# Side-chain swaps in a minibinder against a DUF1814 protein

The site on this DUF1814-containing protein from Pseudomonadota mixes aliphatic and aromatic side chains with arginines and a stretch of loop. A binder has to cover nonpolar surface while compensating any polar groups it takes out of water.

Target sequence: MAFRDTYRKQVALLVRVLPLIAEESCFALKGGTAINLFVRDMPRLSVAIDLTYAPVAPRAESLAAIDAAMKRIMARIQKAIPDAKINQAGSEGAITRLIVRQGGVQTKIEVTPVLRGCV

Starting minibinder, 87 residues: QKEYEKAFYKIFFKFFSLGLIEVLIDVILFFLDFQQNGIEDFEKVKKDYEYNKGLIEKEASEENREELLKELEELYEAMVKYRDENQ

Co-folded model of the target and the binder:
Amino acid sequence: MAFRDTYRKQVALLVRVLPLIAEESCFALKGGTAINLFVRDMPRLSVAIDLTYAPVAPRAESLAAIDAAMKRIMARIQKAIPDAKINQAGSEGAITRLIVRQGGVQTKIEVTPVLRGCV
Amino acid sequence: QKEYEKAFYKIFFKFFSLGLIEVLIDVILFFLDFQQNGIEDFEKVKKDYEYNKGLIEKEASEENREELLKELEELYEAMVKYRDENQ
Repeated sequence: MAFRDTYRKQVALLVRVLPLIAEESCFALKGGTAINLFVRDMPRLSVAIDLTYAPVAPRAESLAAIDAAMKRIMARIQKAIPDAKINQAGSEGAITRLIVRQGGVQTKIEVTPVLRGCV
Repeated sequence: QKEYEKAFYKIFFKFFSLGLIEVLIDVILFFLDFQQNGIEDFEKVKKDYEYNKGLIEKEASEENREELLKELEELYEAMVKYRDENQ
């Protein structure tokens, strides 16, 4: 076997979470850097899913939409993976980060608000 | 973005859309291991490539097998190129 079991569990969590994120069309998953994979301390691999908020909208509207989408993602994860523990973090009143932990591994979901066209 | 990274994401979304989840896990591990140690231990990269090739030959449907093998080969060739440029 060329791979360690800890890395396999980490990657499996990523693959289980991605479809639940993909239901939110406001986040860019294809054609961009939808997944940012990091290697950290052994035995844990820190895997990050980097999302970009795709719509062009005023800052307050964008942050509210991000917050709502992240809450929907969190609810879907809790329903689909009942034993997962989710920590949330944010800025300016919006959830911009989720840390999903299950079975001794975790993955991080982060949203970068892109305010293209805003001056 | 590095050429081998572009090749990886192409495979990632293809395997994901086809529902080849267990093979996708091993392809992701292949990519991650290359990112960490691939230049220093390229013999392991070769072994991992052959392992993943075998998984696709076994698990992919007849209609998808040839394309998936070609995409894995393109990823591997991009890894070889990256190694040669960074030795």

All structures and binding effects described here are computed, not measured. Each candidate is built on and compared with the working design, the best one up to that point. Swaps always refer to binder positions.

## Q36W

Binder Gln36, on helix 2, rests against target Val39. The Q36W variant is predicted to gain affinity and becomes the working design. The binder repositions, bringing the indole against target Pro43 and Leu45 and its own Glu22 into a salt bridge with target Arg16. The large ring probably buries nonpolar surface that glutamine cannot cover.

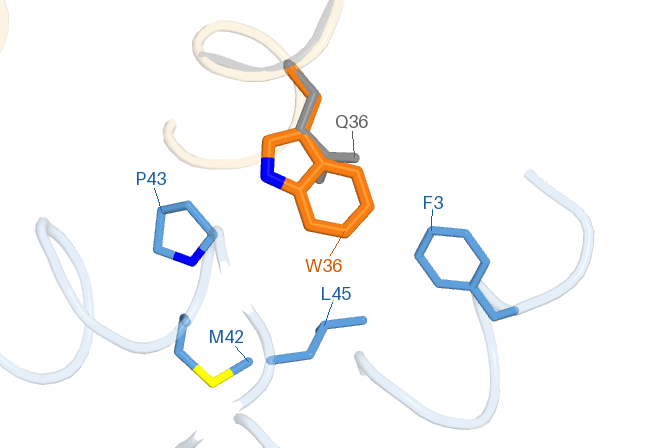
Q36W near target Phe3, Met42, Pro43 and Leu45, with the old binder laid onto the new pose, the old side chain gray, the new one orange and target residues blue. Dashes in these pictures mark polar contacts in a single prediction; the text follows the consensus of the predictions, so the two can differ.

## I28W

Binder Ile28 contacts target Val11 and Phe38. With I28W, predicted affinity falls sharply. No reliable binding arrangement emerges, which suggests that tryptophan is too bulky for this spot.

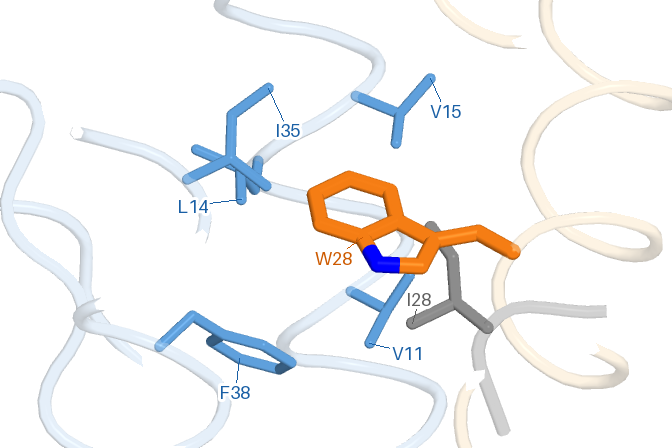
I28W with target Val11, Leu14, Val15, Ile35 and Phe38.

## F12V, F16L and L29F

On binder helix 1, Phe12 meets target Ile35 and Phe38, and Phe16 meets target Leu18 and Pro19. Binder Leu29, on helix 2, lies against target Tyr7 and Arg8. Checked in silico, the candidate looks like a downgrade. The binder moves, Val12 and Leu16 only graze the target, and Phe29 keeps target Arg8 but loses Tyr7. Reduced aromatic coverage may contribute, though no swap is isolated.

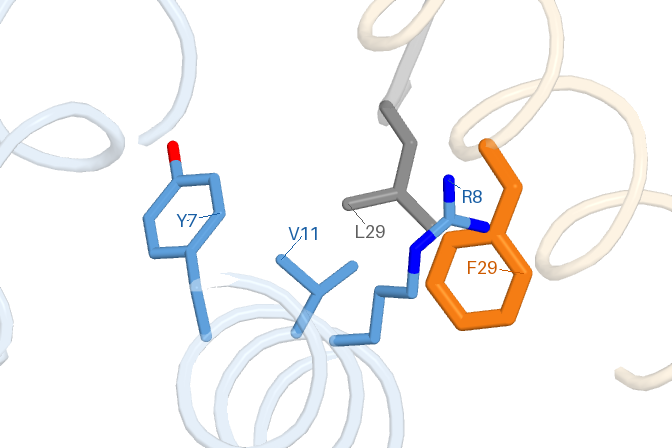
L29F with target Tyr7, Arg8 and Val11.

## E22V

Binder Glu22 forms a salt bridge with target Arg16. The binder with E22V is predicted to underperform the working design by a wide margin. Its placement becomes uncertain, plausibly in part because valine cannot pair with the arginine.

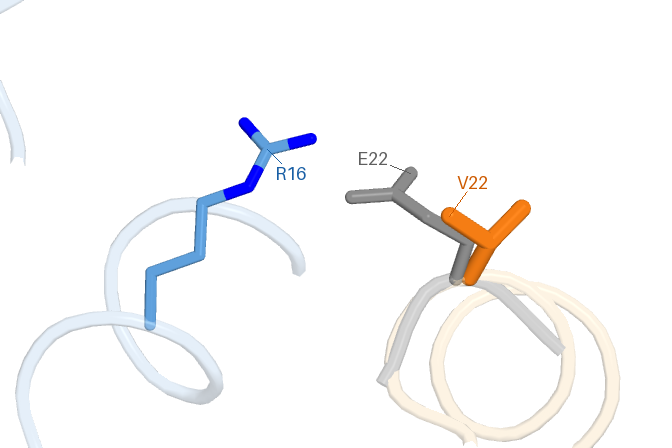
E22V near target Arg16, with the variant laid onto the earlier design's pose.

## I25V, L29I and L32F

Binder Ile25 touches target Arg8, Ala12 and Val15; binder Leu29 touches target Tyr7 and Arg8; and binder Leu32 touches target Tyr7, Met42 and Pro43. Here the swaps greatly lower predicted binding. No dependable complex results. All three positions stay hydrophobic, so shape is the likely problem.

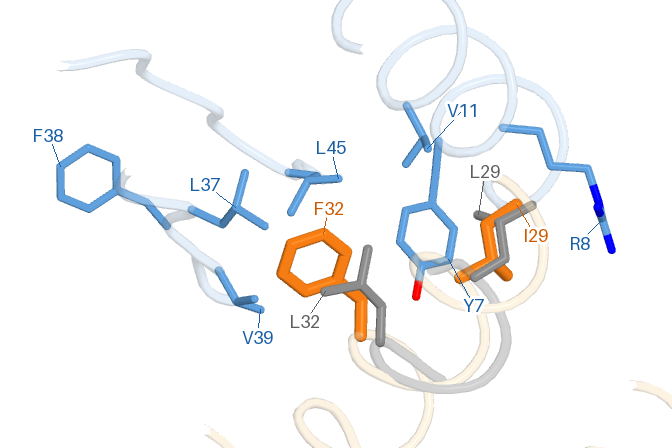
L32F and L29I with target residues including Tyr7, Arg8, Phe38 and Leu45.

## E5D, E22K and D33E

Binder Glu5 and Asp33 brush target Val39 and Tyr7, respectively, while binder Glu22 pairs with target Arg16. This variant is computed to bind less strongly than the working design. In an altered orientation, Glu33 reaches target Phe3, but Asp5 and Lys22 find no lasting partner. Losing the salt bridge may be part of the cost.

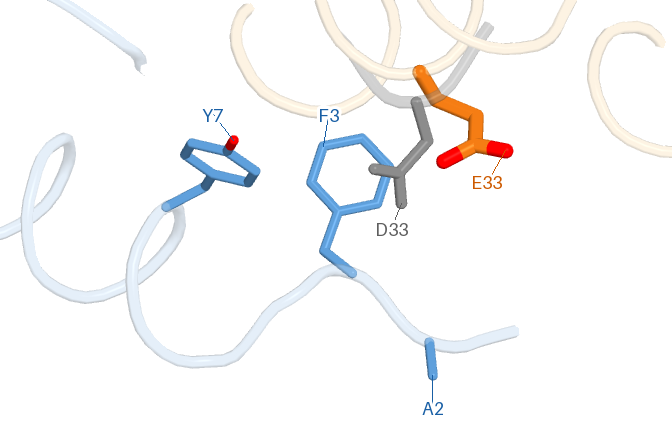
D33E with target Ala2, Phe3 and Tyr7.

## Y9S, D33N and N52D

Binder Tyr9 lies against target Ile35 and Val39 and hydrogen-bonds to target Asn36. Binder Asp33 skims target Tyr7, and binder Asn52, on helix 3, has no regular contact. The variant is expected to gain a great deal of affinity, and all three swaps are carried forward.

The binder settles differently: Ser9 hydrogen-bonds to the backbone of target Ala34, Asn33 meets target Phe3, and Asp52 forms a salt bridge with target Arg4. A closer approach to the loop and the new charge pair could both help, but their shares are unknown.

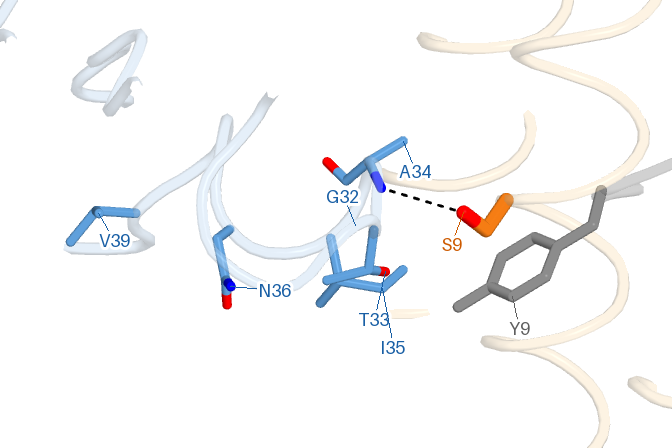
Y9S with target Gly32 through Asn36 and Val39.

## I21L, D26E and F31Y

Binder Ile21 contacts target Val15, and binder Phe31 contacts target Ile35. Binder Asp26 forms salt bridges with target Arg4 and Arg8, plus a backbone hydrogen bond with that Arg4. With these swaps, predicted affinity increases, and the candidate becomes the working design. Leu21 and Glu26 keep the same partners, Tyr31 loosens from target Ile35, and binder Tyr51 now meets target Arg4. These contacts do not clearly explain the gain.

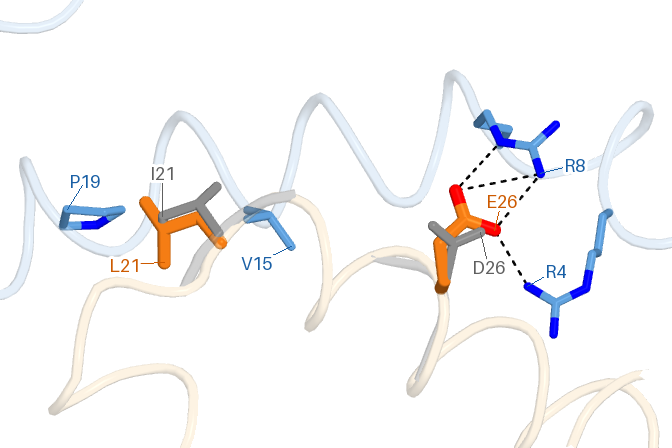
D26E and I21L with target Arg4, Arg8, Val15 and Pro19.

## N37Q

Binder Asn37 makes only glancing contact with target Phe3. In silico, N37Q looks like a major downgrade. Gln37 has no stable partner, and binder Gln1, Glu5 and Phe8 lose contacts with target Ala34 or Ile35. Why one added methylene has such distant effects is unclear.

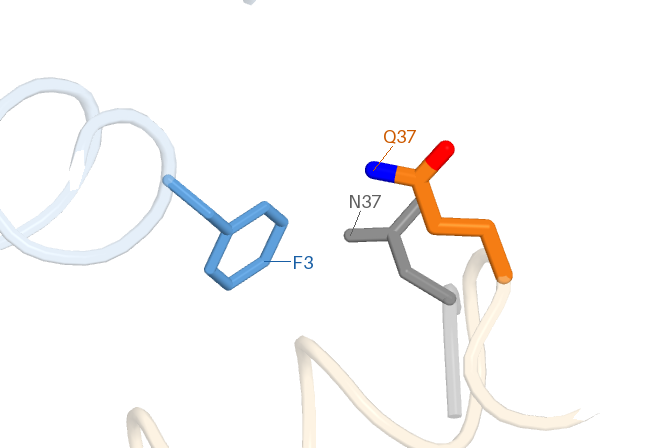
N37Q with target Phe3.

## I25L, Q35N and Y51M

Binder Ile25 covers target Val11, Ala12 and Val15, binder Gln35 grazes target Arg40, and binder Tyr51 leans on target Arg4. The binder with these swaps is predicted to underperform the working design. Leu25 keeps the same neighbors, but Asn35 disengages and Met51 hardly reaches target Arg4. Removing the ring beside that arginine is one possible cause.

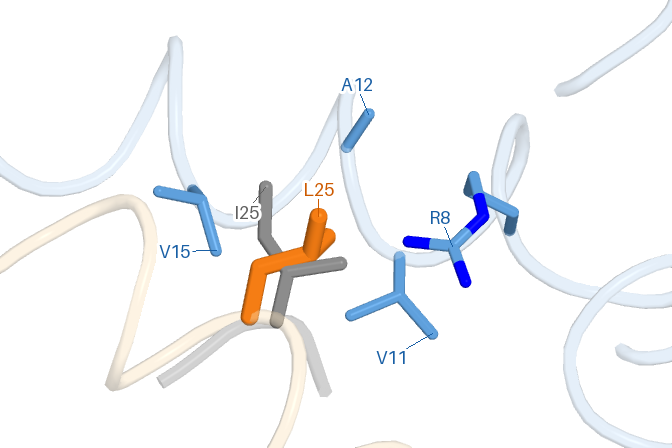
I25L with target Arg8, Val11, Ala12 and Val15.

## L29R

Binder Leu29 nestles among target Arg4, Tyr7, Arg8 and Val11. Here L29R lowers computed binding steeply. The binder cannot be placed reliably, probably because a long, positive side chain suits neither this snug space nor the flanking arginines.

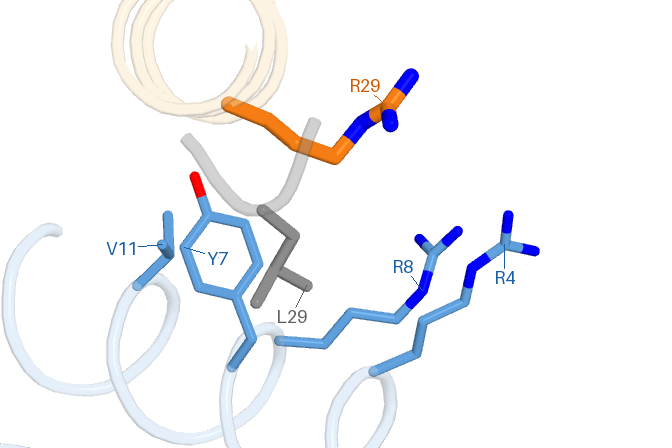
L29R with target Arg4, Tyr7, Arg8 and Val11.

## L21I

Binder Leu21 touches target Val15, and L21I restores the starting residue. The variant is modelled to bind less strongly than the working design. Ile21 still touches that valine, so the difference presumably lies in finer shape. The reversal suggests that I21L contributes to the earlier gain.

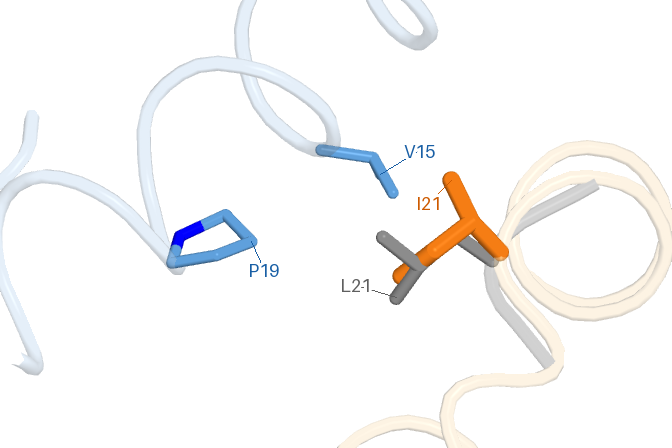
L21I with target Val15 and Pro19.

## L29F

Now made alone, L29F replaces the binder leucine lodged among target Arg4, Tyr7, Arg8 and Val11. The variant is expected to lose much of its affinity. No convincing complex forms. As with arginine, the larger side chain probably does not fit, even though this one is hydrophobic.

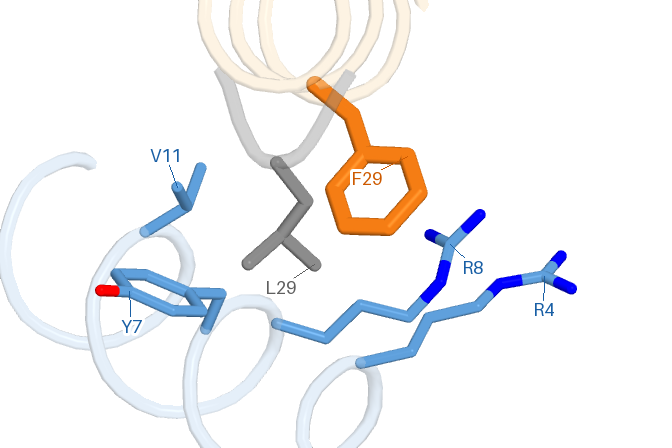
L29F with target Arg4, Tyr7, Arg8 and Val11.

## F13Y, E26L and I28V

Binder Phe13 contacts target Leu29, Thr33 and Ala34; binder Glu26 pairs with target Arg4 and Arg8; and binder Ile28 meets target Val11 and Phe38. With these swaps, predicted affinity drops heavily. The binding geometry is unresolved. Removing the carboxylate is a plausible cause, but the added hydroxyl and smaller valine may also matter.

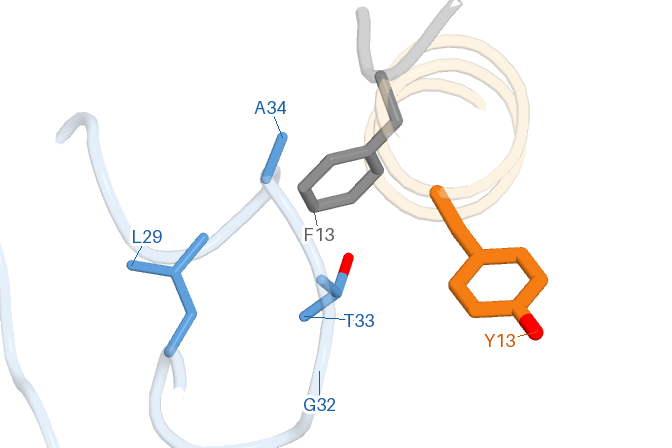
F13Y near target Leu29, Gly32, Thr33 and Ala34, with the variant laid onto the earlier design's pose.

## F13W, L21M and L32Y

Binder Phe13 sits against target Leu29, Thr33 and Ala34, binder Leu21 against target Val15, and binder Leu32 against target Phe3, Phe38 and Leu45. Checked computationally, the candidate looks like a step down. Trp13 trades the loop residues for target Leu18, Met21 keeps target Val15, and Tyr32 loses target Leu45. Binder Ser9 also loses its hydrogen bond to target Thr33, so a looser hold on the loop may contribute.

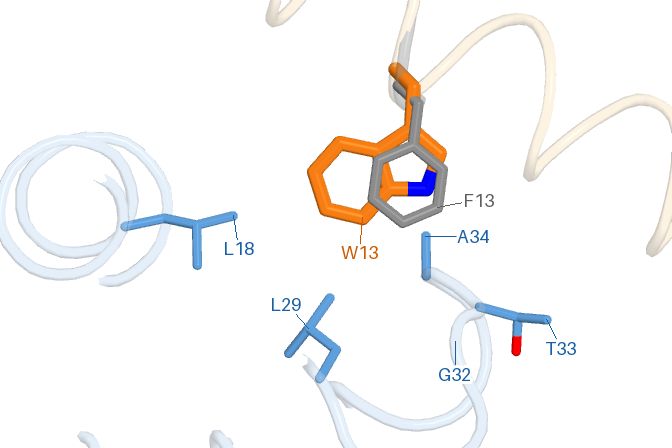
F13W with target Leu18, Leu29, Gly32, Thr33 and Ala34.

## E26D, L29I and L32S

Binder Glu26 and Leu29 both engage target Arg4 and Arg8, with the leucine also touching target Tyr7 and Val11. Binder Leu32 contacts target Phe3, Phe38 and Leu45. The variant is predicted to bind far less strongly than the working design. In the displaced binder, Asp26 and Ile29 both lose target Arg4, and Ser32 leaves the hydrophobic cluster to hydrogen-bond with target Tyr7. That bond probably cannot repay the lost packing and charge pairing.

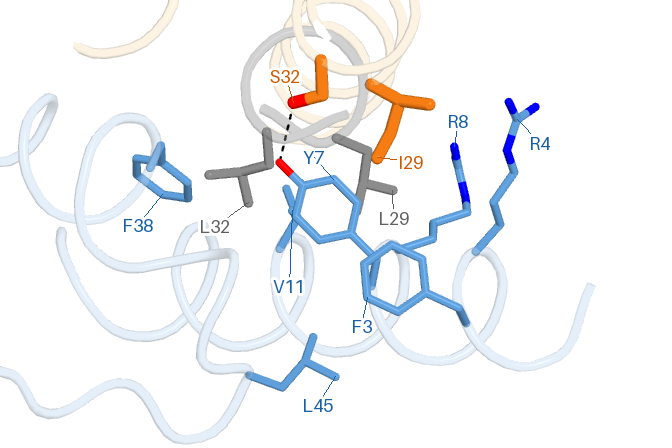
L29I and L32S with target residues including Phe3, Arg4, Tyr7, Phe38 and Leu45.

## L32I

L32I changes only the branching of the binder side chain facing target Phe3, Phe38 and Leu45. In silico, it looks like a large downgrade. Ile32 loses target Phe38, and the binder's N-terminal end gives up contacts with target Ala34 and Ile35. Leucine's shape appears better suited to spanning the cluster.

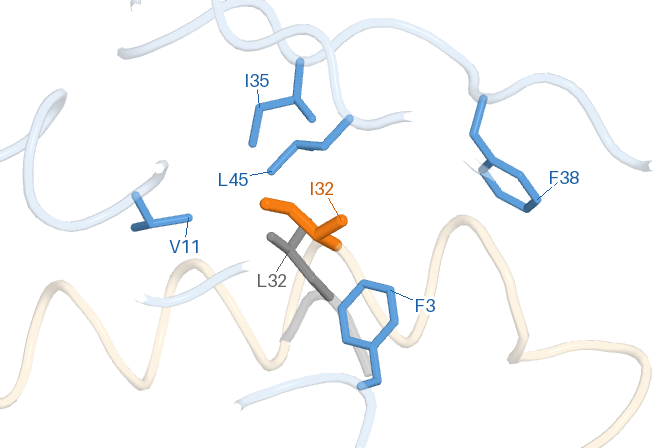
L32I with target Phe3, Val11, Ile35, Phe38 and Leu45.

## Q1K, Y31W and W36F

Binder Gln1 contacts target Ile35, which binder Tyr31 just brushes. Binder Trp36 lies among target Phe3, Tyr7, Arg40, Met42 and Leu45. The binder with these swaps is predicted to fall short of the working design. Lys1 disengages, Trp31 settles against target Ile35, and Phe36 keeps the indole's neighbors. The smaller ring at 36 or the lost terminal contact could be responsible.

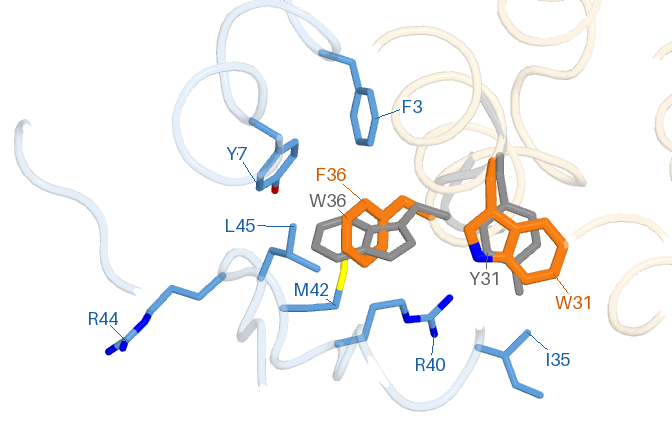
W36F and Y31W with target residues including Phe3, Tyr7, Ile35, Met42 and Leu45.

## The final design

The best design overall carries Y9S, I21L, D26E, F31Y, D33N, Q36W and N52D. It is predicted to bind far more strongly than the starting minibinder, and its interface is modelled with confidence.

Final sequence: QKEYEKAFSKIFFKFFSLGLLEVLIEVILFYLNFQWNGIEDFEKVKKDYEYDKGLIEKEASEENREELLKELEELYEAMVKYRDENQ

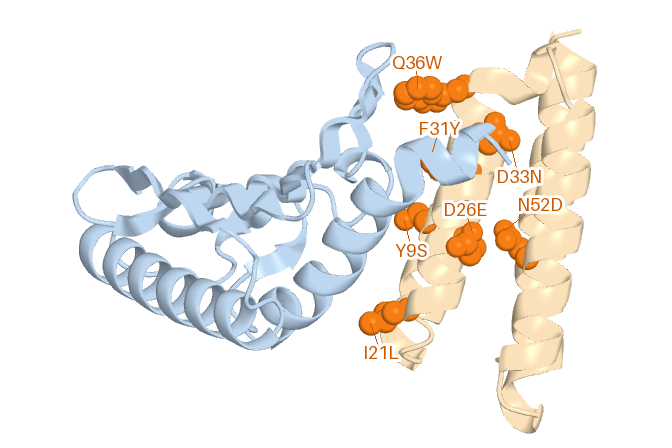
The final complex, with the target pale blue, the binder pale orange and side chains that differ from the start as orange spheres.

## What this target wants from a binder

The predictions favor a closely fitted hydrophobic face on binder helix 2. Leu21, Ile25, Ile28 and Leu29 follow the target helix bearing Val11 and Val15, while binder Leu32 and Trp36 cover the patch around target Phe3 and Leu45. Single swaps support leucine at 21, 29 and 32, isoleucine at 28 and tryptophan at 36.

Around that face, the favored design places acidic Glu26, Asp48 and Asp52 and aromatic Tyr51 against target Arg4, with the glutamate also reaching target Arg8. On binder helix 1, phenylalanines at 8, 12, 13 and 16 cover nonpolar surface, and a small Ser9 hydrogen-bonds to the target loop. These preferences are less certain, because they rest on modelled contacts and combined swaps.

The predictions argue against extra bulk at binder positions 28 and 29, positive charge at 29, and removing acids that pair with target arginines. Even conservative swaps need checking, since L32I and N37Q each carry a large predicted cost.